# Designing a minibinder for a hypersensitive response-inducing protein

The target was the hypersensitive response-inducing protein from Hypoxylaceae.

Target sequence: MKSNTLLATLFAASASAAVMKPRQANSFSVSNFTASCIPHSLFCTYEFAVITDPTSASPSGNSSPAKCSLMLQGPDYLPPVNLTGCDGGAYSWAVTLPQAGGLELSITTAKDSHTNYTGIYDIPADQLVAEQHGAVIDQRYTGPPEFAVPIALANS

Starting minibinder, 74 residues: GPDLALMSEQEVFRYISEILQENAPRILRYIAQVNGGGASAAEKRRQYRELREQQAARLYRLWLREKRKHNRQQ

Modelled complex:
């Protein structure tokens, strides 16, 4: 039986006259993330939905998550993904294969005509399970279906 | 899934047929995705046959390799 120690963080509310600055977009919210290679097939798929963190986004913009998907030839192992667009064109994404294993997901959206918001999320190798059936392998993602992708500014 | 090394040639052909039938909609999805609506029906039929043949040939070659490995271990 685990003993839960509650961290009682009692903050005395400070009456501060500080001016609140507008928040910048801090993350992409990814949901329904799936990635798998289909058993005994040539194909693997990636699918997810993405939206810029709504607490940082303008309420007047399109707030519906964008669907991002791609079917690629594997076989067996999840392949890298060259930069490609999501539905609606507001977001682009890519996948690279780090030397240490796992996947590196990057998501990009325009901030202005010269600058992109870009976020990178590392999927650790232990969230990729490769089931072996004789000579056939089918790798799939087994981690959380939802996660936040921290944003950094980058030129594009 | 089944151990390929234990299949006869007749069994592997039946298995390949089942996989091809199950994967037919995936081949069609891939073809639609890569062409973006810009290919003729004849071109899509050719792409379908090519991918179907690639998938079947891959499974058959895997079976041959596993069968030969199994026979050497006997």
């Amino acid at each position: 039986m685990k003993s839960n120690t509650l961290l009682a963080t009692l903050f005395a509310a400070s009456a501060s006259a500080a001016v609140m600055k507008p928040r910048q977009a801090n993350s992409f919210s990814v949901s329904n993330f799936t990635a798998s290679c289909i058993p005994h097939s040539l194909f693997c798929t990636y699918e997810f939905a993405v939206i810029t963190d709504p607490t940082s986004a303008s309420p007047s913009g399109n707030s519906s998550p964008a669907k991002c998907s791609l079917m690629l030839q594997g076989p067996d192992y999840l392949p890298p993904v060259n930069l490609t667009g999501c539905d609606g064109g507001a977001y682009s994404w890519a996948v690279t294969l780090p030397q240490a294993g796992g996947l590196e997901l990057s998501i990009t959206t325009a901030k202005d005509s010269h600058t992109n918001y870009t976020g990178i999320y590392d999927i650790p190798a232990d969230q990729l399970v490769a089931e072996q059936h004789g000579a056939v392998i089918d790798q799939r993602y087994t981690g959380p279906p939802e996660f936040a992708v921290p944003i950094a500014l980058a030129n594009s | 899934g089944p151990d390929l090394a234990l299949m006869s040639e007749q069994e592997v052909f039946r298995y390949i047929s089942e996989i091809l039938q199950e994967n037919a909609p995936r081949i069609l999805r891939y073809i639609a995705q890569v062409n973006g609506g810009g290919a003729s029906a004849a071109e899509k039929r050719r792409q379908y046959r090519e991918l179907r043949e690639q998938q079947a040939a891959r499974l058959y070659r895997l079976w041959l390799r596993e069968k030969r490995k199994h026979n050497r271990q006997q």

All structures and effects on binding were computed rather than measured, with each outcome reflecting how a structure prediction model judged the interface.

## Helix 1 at target M71, helix 2 at target L42

The first mutant carried R29Q, in helix 1, and its predicted affinity was about that of the starting design. Binder R29 had formed a salt bridge with target E47 while resting against target M71. Glutamine kept the methionine contact and gave up the charge pair, which suggested that the salt bridge contributed little. The starting design remained the incumbent, the design on which the next mutant was built and against which it was judged.

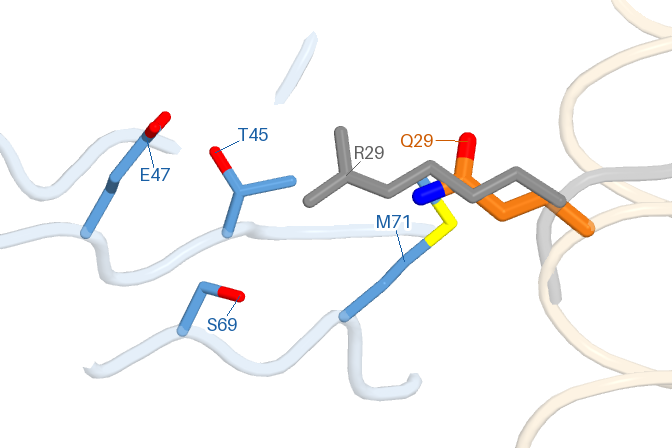
R29Q beside target E47 and M71, with the old side chain in gray, the new one in orange and target residues in blue. Here and below, any dashes link polar atoms that lie close in one sampled model; the discussion ignores those that don't recur across predictions.

G1S and Q55V were tried together, and predicted affinity fell sharply. Binder G1, at the N-terminus, had only grazed target H133, whereas Q55, in helix 2, had hydrogen-bonded to the backbone of target H40 and leaned on target L42. A valine side chain cannot make that bond, but the mutant could not be placed reliably on the target, and neither substitution could be blamed alone.

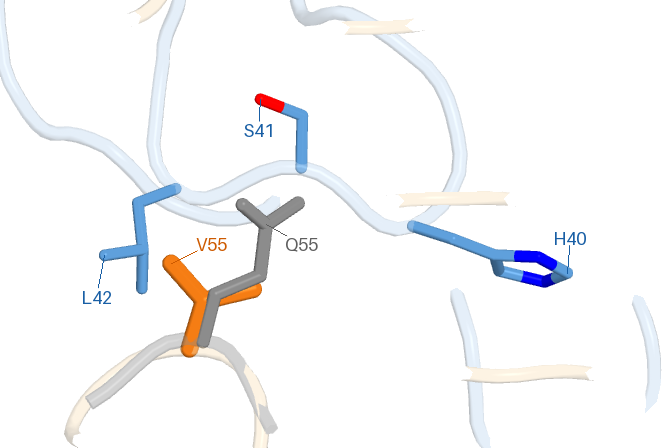
Q55V overlaid on the incumbent's pose, near target H40, S41 and L42.

Pairing R29L with Q55M left predicted affinity essentially unchanged, so neither was kept. Binder L29 retained target M71 without the salt bridge. M55 traded the hydrogen bond to target H40 for packing along target S41, L42 and F43, while binder Q33 lost touch with target L70. Flexible, nonpolar methionine may have made up for the missing polar contacts.

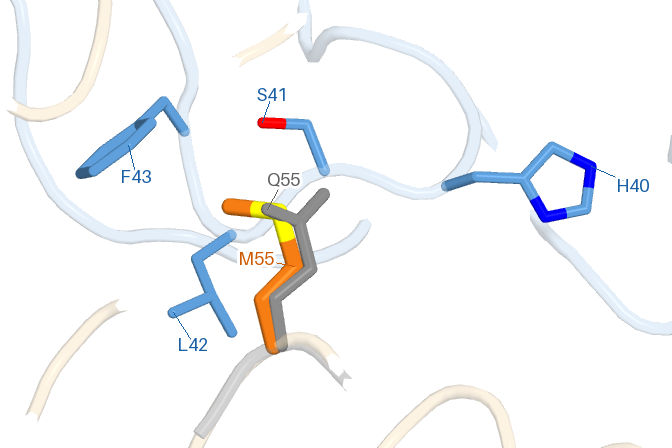
Q55M alongside target H40, S41, L42 and F43.

## Around target F43 and the neighboring loop

With I27V alone, the design was expected to be a weaker binder, and the incumbent stayed. At this helix 1 position, both isoleucine and valine touched target F43. Valine is shorter by a methylene group, so it probably covered the aromatic ring less fully. A contact can survive a substitution and still lose quality.

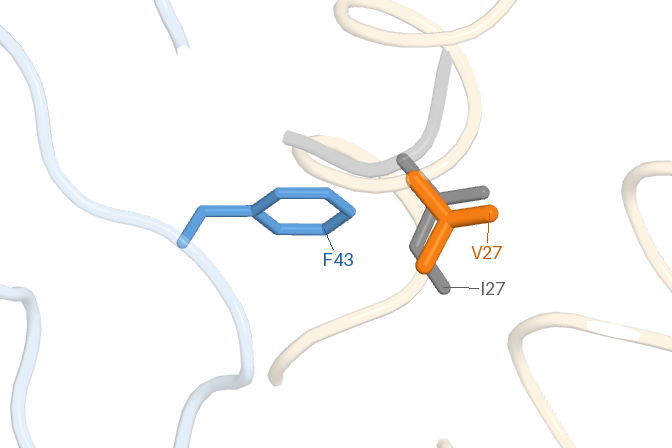
I27V next to target F43.

R26H, one residue earlier, raised predicted affinity and gave a new incumbent. Histidine met the same target residues as arginine had: I38, F43 and M71. These are all nonpolar, and a compact, mostly uncharged ring plausibly suited them better than a long, charged side chain. Elsewhere, binder L4 gained contact with target A135 and binder N23 settled against target S41, while binder Y15 eased away from target H40.

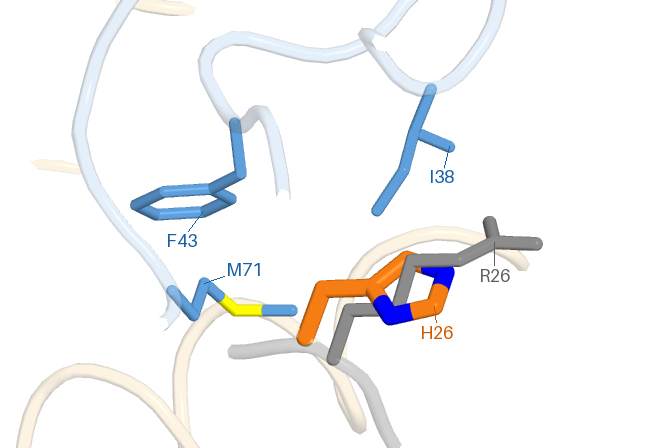
R26H among target I38, F43 and M71.

The next mutant added R29K, and predicted affinity fell. Lysine kept the positive charge and the contact with target M71, but made no salt bridge to target E47. That loss was an unlikely explanation, since glutamine had shed the same bridge without penalty. The cost may have arisen elsewhere: binder N23 lost both its hydrogen bond and its packing with target S41, and binder L4 left target A135. The substitution was dropped.

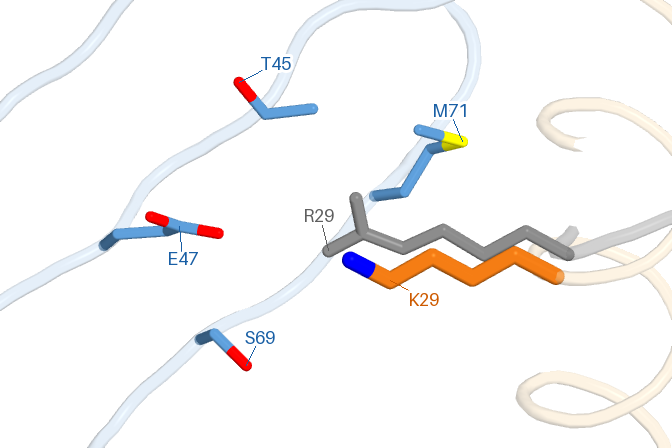
R29K with target T45, E47, S69 and M71.

A mutant combining N23H, Q33F, Q55I and E66I was expected to be a far weaker binder. In the incumbent, binder N23, Q33 and Q55 had hydrogen-bonded to target S41, the M71 backbone and the H40 backbone, respectively, and binder E66 had rested on target A135. Disturbing so many polar contacts at once may have been too much, but no trustworthy arrangement of the complex emerged to show which mattered.

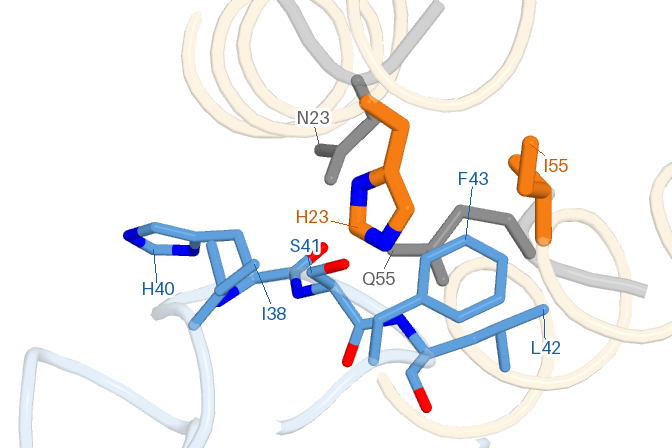
N23H and Q55I superimposed on the incumbent's pose, near target I38, H40, S41, L42 and F43.

## Along helix 2

R29Q, Q55I, L59T and L62I came next. Predicted affinity rose, and all four passed into the incumbent. Binder Q29 again kept target M71 without the salt bridge. I55 gave up the hydrogen bond to target H40 but stayed against target L42, which binder Q54 now also reached. T59 lost the leucine's faint contacts with target H40 and V136, I62 brushed target A135 and V136 much as L62 had, and binder L4 parted from target A135.

Better nonpolar packing around target L42 was a plausible source of the gain, although no substitution was isolated here. The result also showed that the hydrogen bond from binder position 55 was dispensable in this setting, so its loss alone was a poor explanation for the earlier falls.

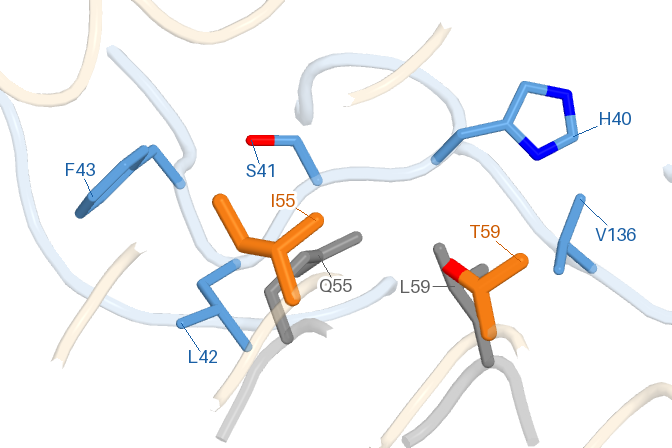
Q55I and L59T with target H40, S41, L42, F43 and V136.

A42E made no appreciable difference to predicted affinity and was not retained. Neither alanine nor glutamate at this helix 2 position had a lasting contact with the target, so the new charge apparently found no partner there.

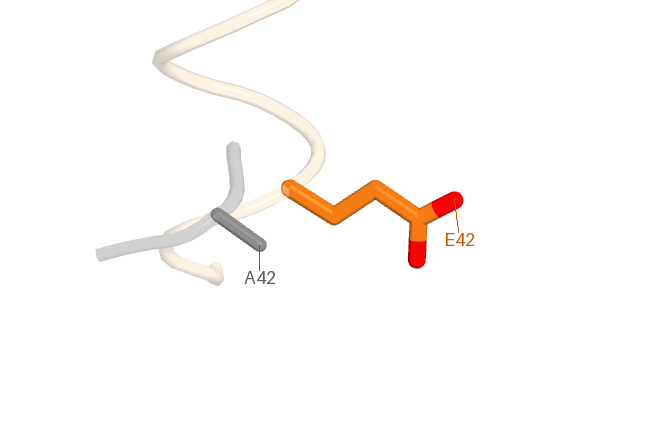
A42E on the binder, with no target residue near enough to be drawn.

The mutant with A41E and Q54K was expected to be a stronger binder, and it became the incumbent. Binder position 41 had no persistent target contact before or after. K54 lay against target L42 as glutamine had, a role that suits the long hydrocarbon stem of lysine. In helix 1, binder Y30 gained a hydrogen bond to target Q73. That indirect change may have supplied the benefit, but it could not be assigned to either substitution.

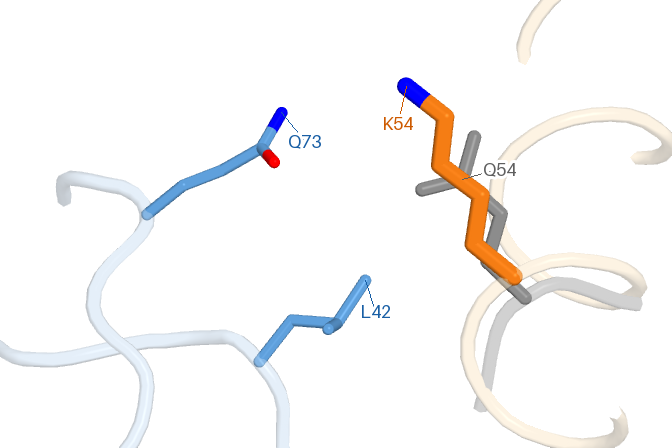
Q54K near target L42 and Q73.

## From target Q73 out to the edges of the interface

Predicted affinity fell steeply when H26W, Y30W, I55F and I62V were combined. Binder H26 had occupied the patch formed by target I38, F43 and M71, and Y30 had spanned target F43, M71, L72 and Q73. Binder I55 and I62 had touched target L42 and V136, respectively. Three larger aromatic side chains could have crowded the center of the interface, though the mutant's placement was too uncertain to confirm this.

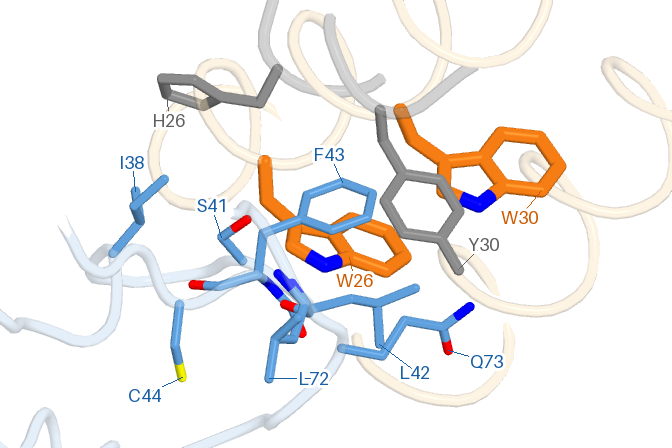
Y30W and H26W laid over the incumbent's pose, with target residues including I38, F43, L72 and Q73.

Y15A with Y30W was also expected to give a much weaker binder, and it too lacked a dependable binding geometry. Binder Y15 had only skimmed target H40, whereas Y30 had packed broadly and hydrogen-bonded to target Q73. Tryptophan is bulkier than tyrosine and lacks its hydroxyl. Its presence in both mutants made Y30W the leading suspect, but it was never tested alone.

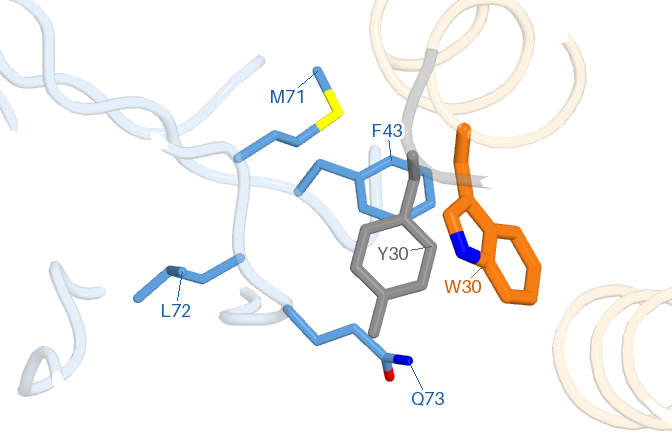
Y30W overlaid on the incumbent's pose, beside target F43, M71, L72 and Q73.

The single substitution S17A, in helix 1, brought a large fall in predicted affinity. Neither serine nor alanine held a contact with the target, yet the modelled interface shifted. Binder Q47, E50 and L51 picked up contacts with target Q73, while binder I19 left target H40 and binder R58 lost both target P75 and its salt bridge to target D76. The new contacts apparently did not repay those losses. Nothing in the contacts at position 17 explained the shift.

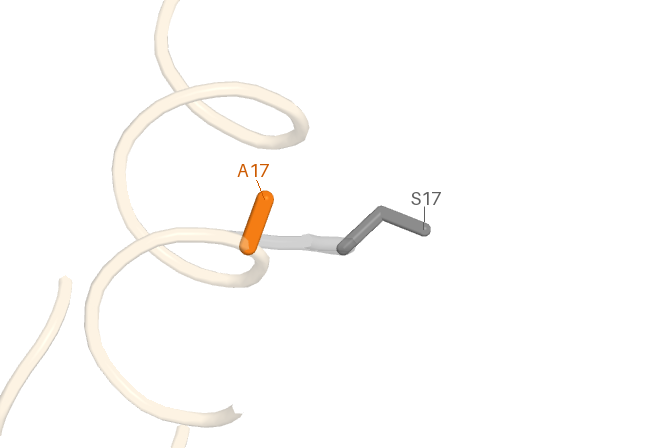
S17A with the old binder laid onto the new pose and no target residue close enough to appear.

E66Y, late in helix 2, was expected to make a far weaker binder. Glutamate had rested against target A135, and with tyrosine the binder could no longer be positioned with confidence. A bulky ring may have fitted poorly there, or the charge may have mattered to the binder itself. The old contact alone did not account for so large an effect, and the incumbent stood.

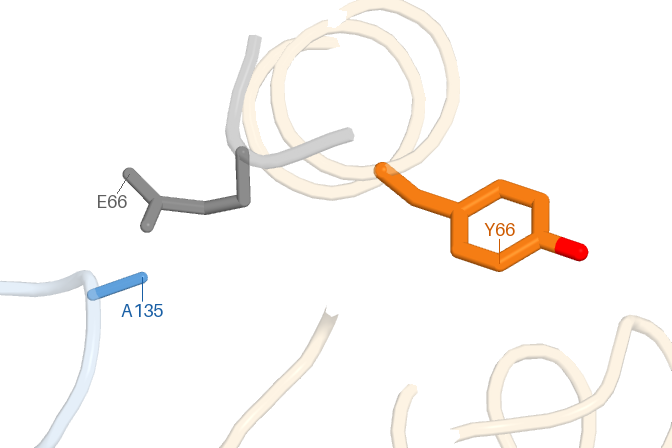
E66Y superimposed on the incumbent's pose, next to target A135.

## Helix 1 at the target's H40 and S41 loop

For the combination of N23L, Q29I, K54M and E66D, predicted affinity dropped a long way. Binder N23 had hydrogen-bonded to target S41 and the backbone of target H40, which the similarly sized but nonpolar leucine side chain cannot do. Binder Q29, K54 and E66 had touched target M71, L42 and A135, respectively. Losing the asparagine's bonds was a reasonable explanation, but without a credible model of the complex the other substitutions could not be cleared.

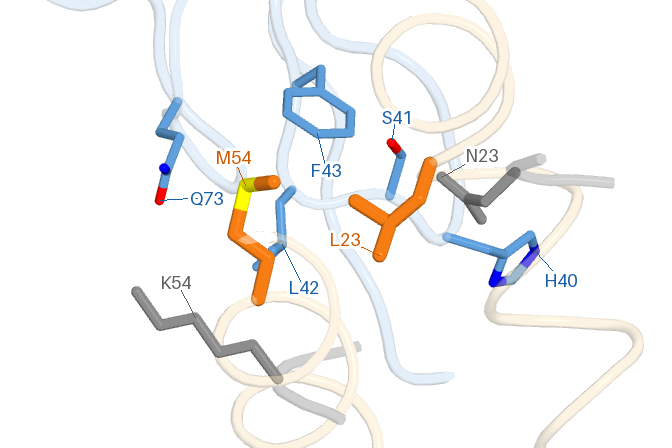
N23L and K54M placed on the incumbent's pose, near target H40, S41, L42, F43 and Q73.

Another mutant carried D3N, V12M, N23K and H26Y, and was expected to be a much weaker binder. Binder positions 3 and 12 had no stable target contact in either form, and Y26 met target I38, F43 and M71 just as histidine had. The clearest change was at binder K23, which hydrogen-bonded to the backbone of target P39 and abandoned target H40 and S41. Lysine was perhaps too long to reproduce the close fit of asparagine.

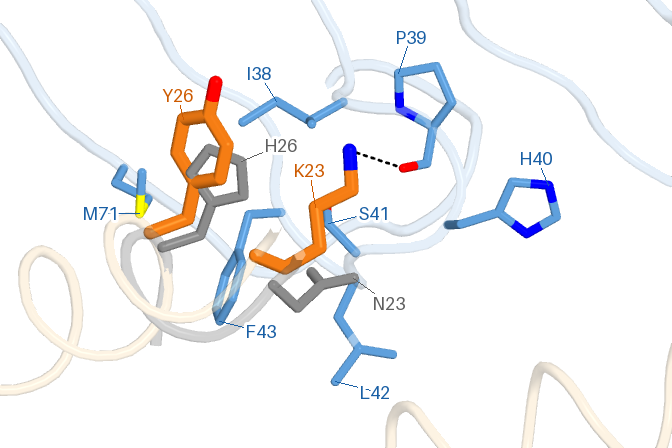
N23K and H26Y against target residues I38 through F43 and M71.

When N23K and H26Y were instead joined by V12I and Q29K, predicted affinity again fell below the incumbent's, though less severely. Binder K23 still bonded to the backbone of target P39, but this time it also lay against target H40 and S41, which may have softened the loss. Binder Y26 kept the same nonpolar partners, K29 stayed on target M71, and I12 remained out of steady contact. The costs of the individual substitutions could not be separated.

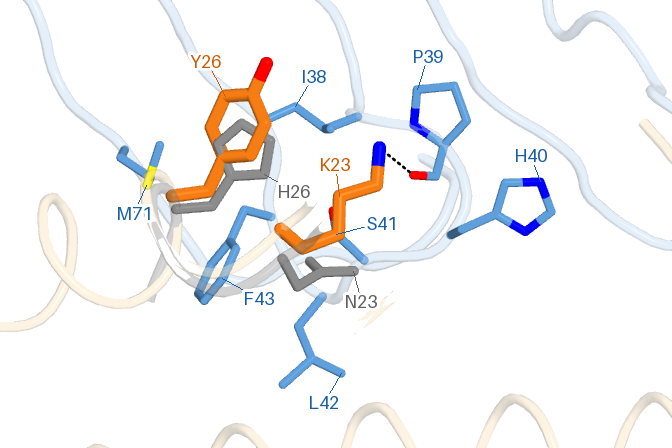
N23K and H26Y with target residues including P39, H40, S41, F43 and M71.

## What this target wants from a binder

The best design overall was the incumbent established by A41E and Q54K. It carried R26H, R29Q, A41E, Q54K, Q55I, L59T and L62I, and was expected to be a far stronger binder than the starting design, with a confidently predicted interface.

Final sequence: GPDLALMSEQEVFRYISEILQENAPHILQYIAQVNGGGASEAEKRRQYRELREKIAARTYRIWLREKRKHNRQQ

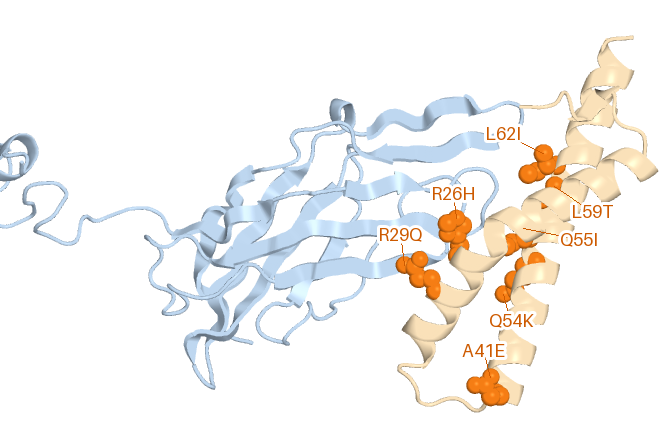
The whole final complex, with the target in pale blue, the binder in pale orange and side chains that differ from the start as orange spheres.

The predictions favored a helix 1 that covered target I38, F43 and M71 with well-sized side chains: histidine over arginine at binder position 26, isoleucine over valine at 27, and tyrosine at 30, where it could also hydrogen-bond to target Q73. Amides flanked this patch, with binder N23 bonding to target H40 and S41, and binder Q33 to the backbone of target M71. Binder position 29 needed no salt bridge, and glutamine served there.

On helix 2, the favored design set hydrocarbon from K54 and I55 against target L42, although these substitutions were judged only in combinations. Binder L51 met target F43, and R58 lay on target P75 while pairing with target D76. Farther along, binder I62 touched target V136, R65 hydrogen-bonded to the backbone of target A135, and E66 rested on that same alanine.

Among single substitutions, the predictions disfavored I27V and R29K, and strongly disfavored E66Y and S17A, the latter a warning that residues outside the interface can matter. With less certainty, because the evidence came from combined substitutions, they also argued against replacing binder N23 or putting larger aromatic rings at binder positions 26 and 30.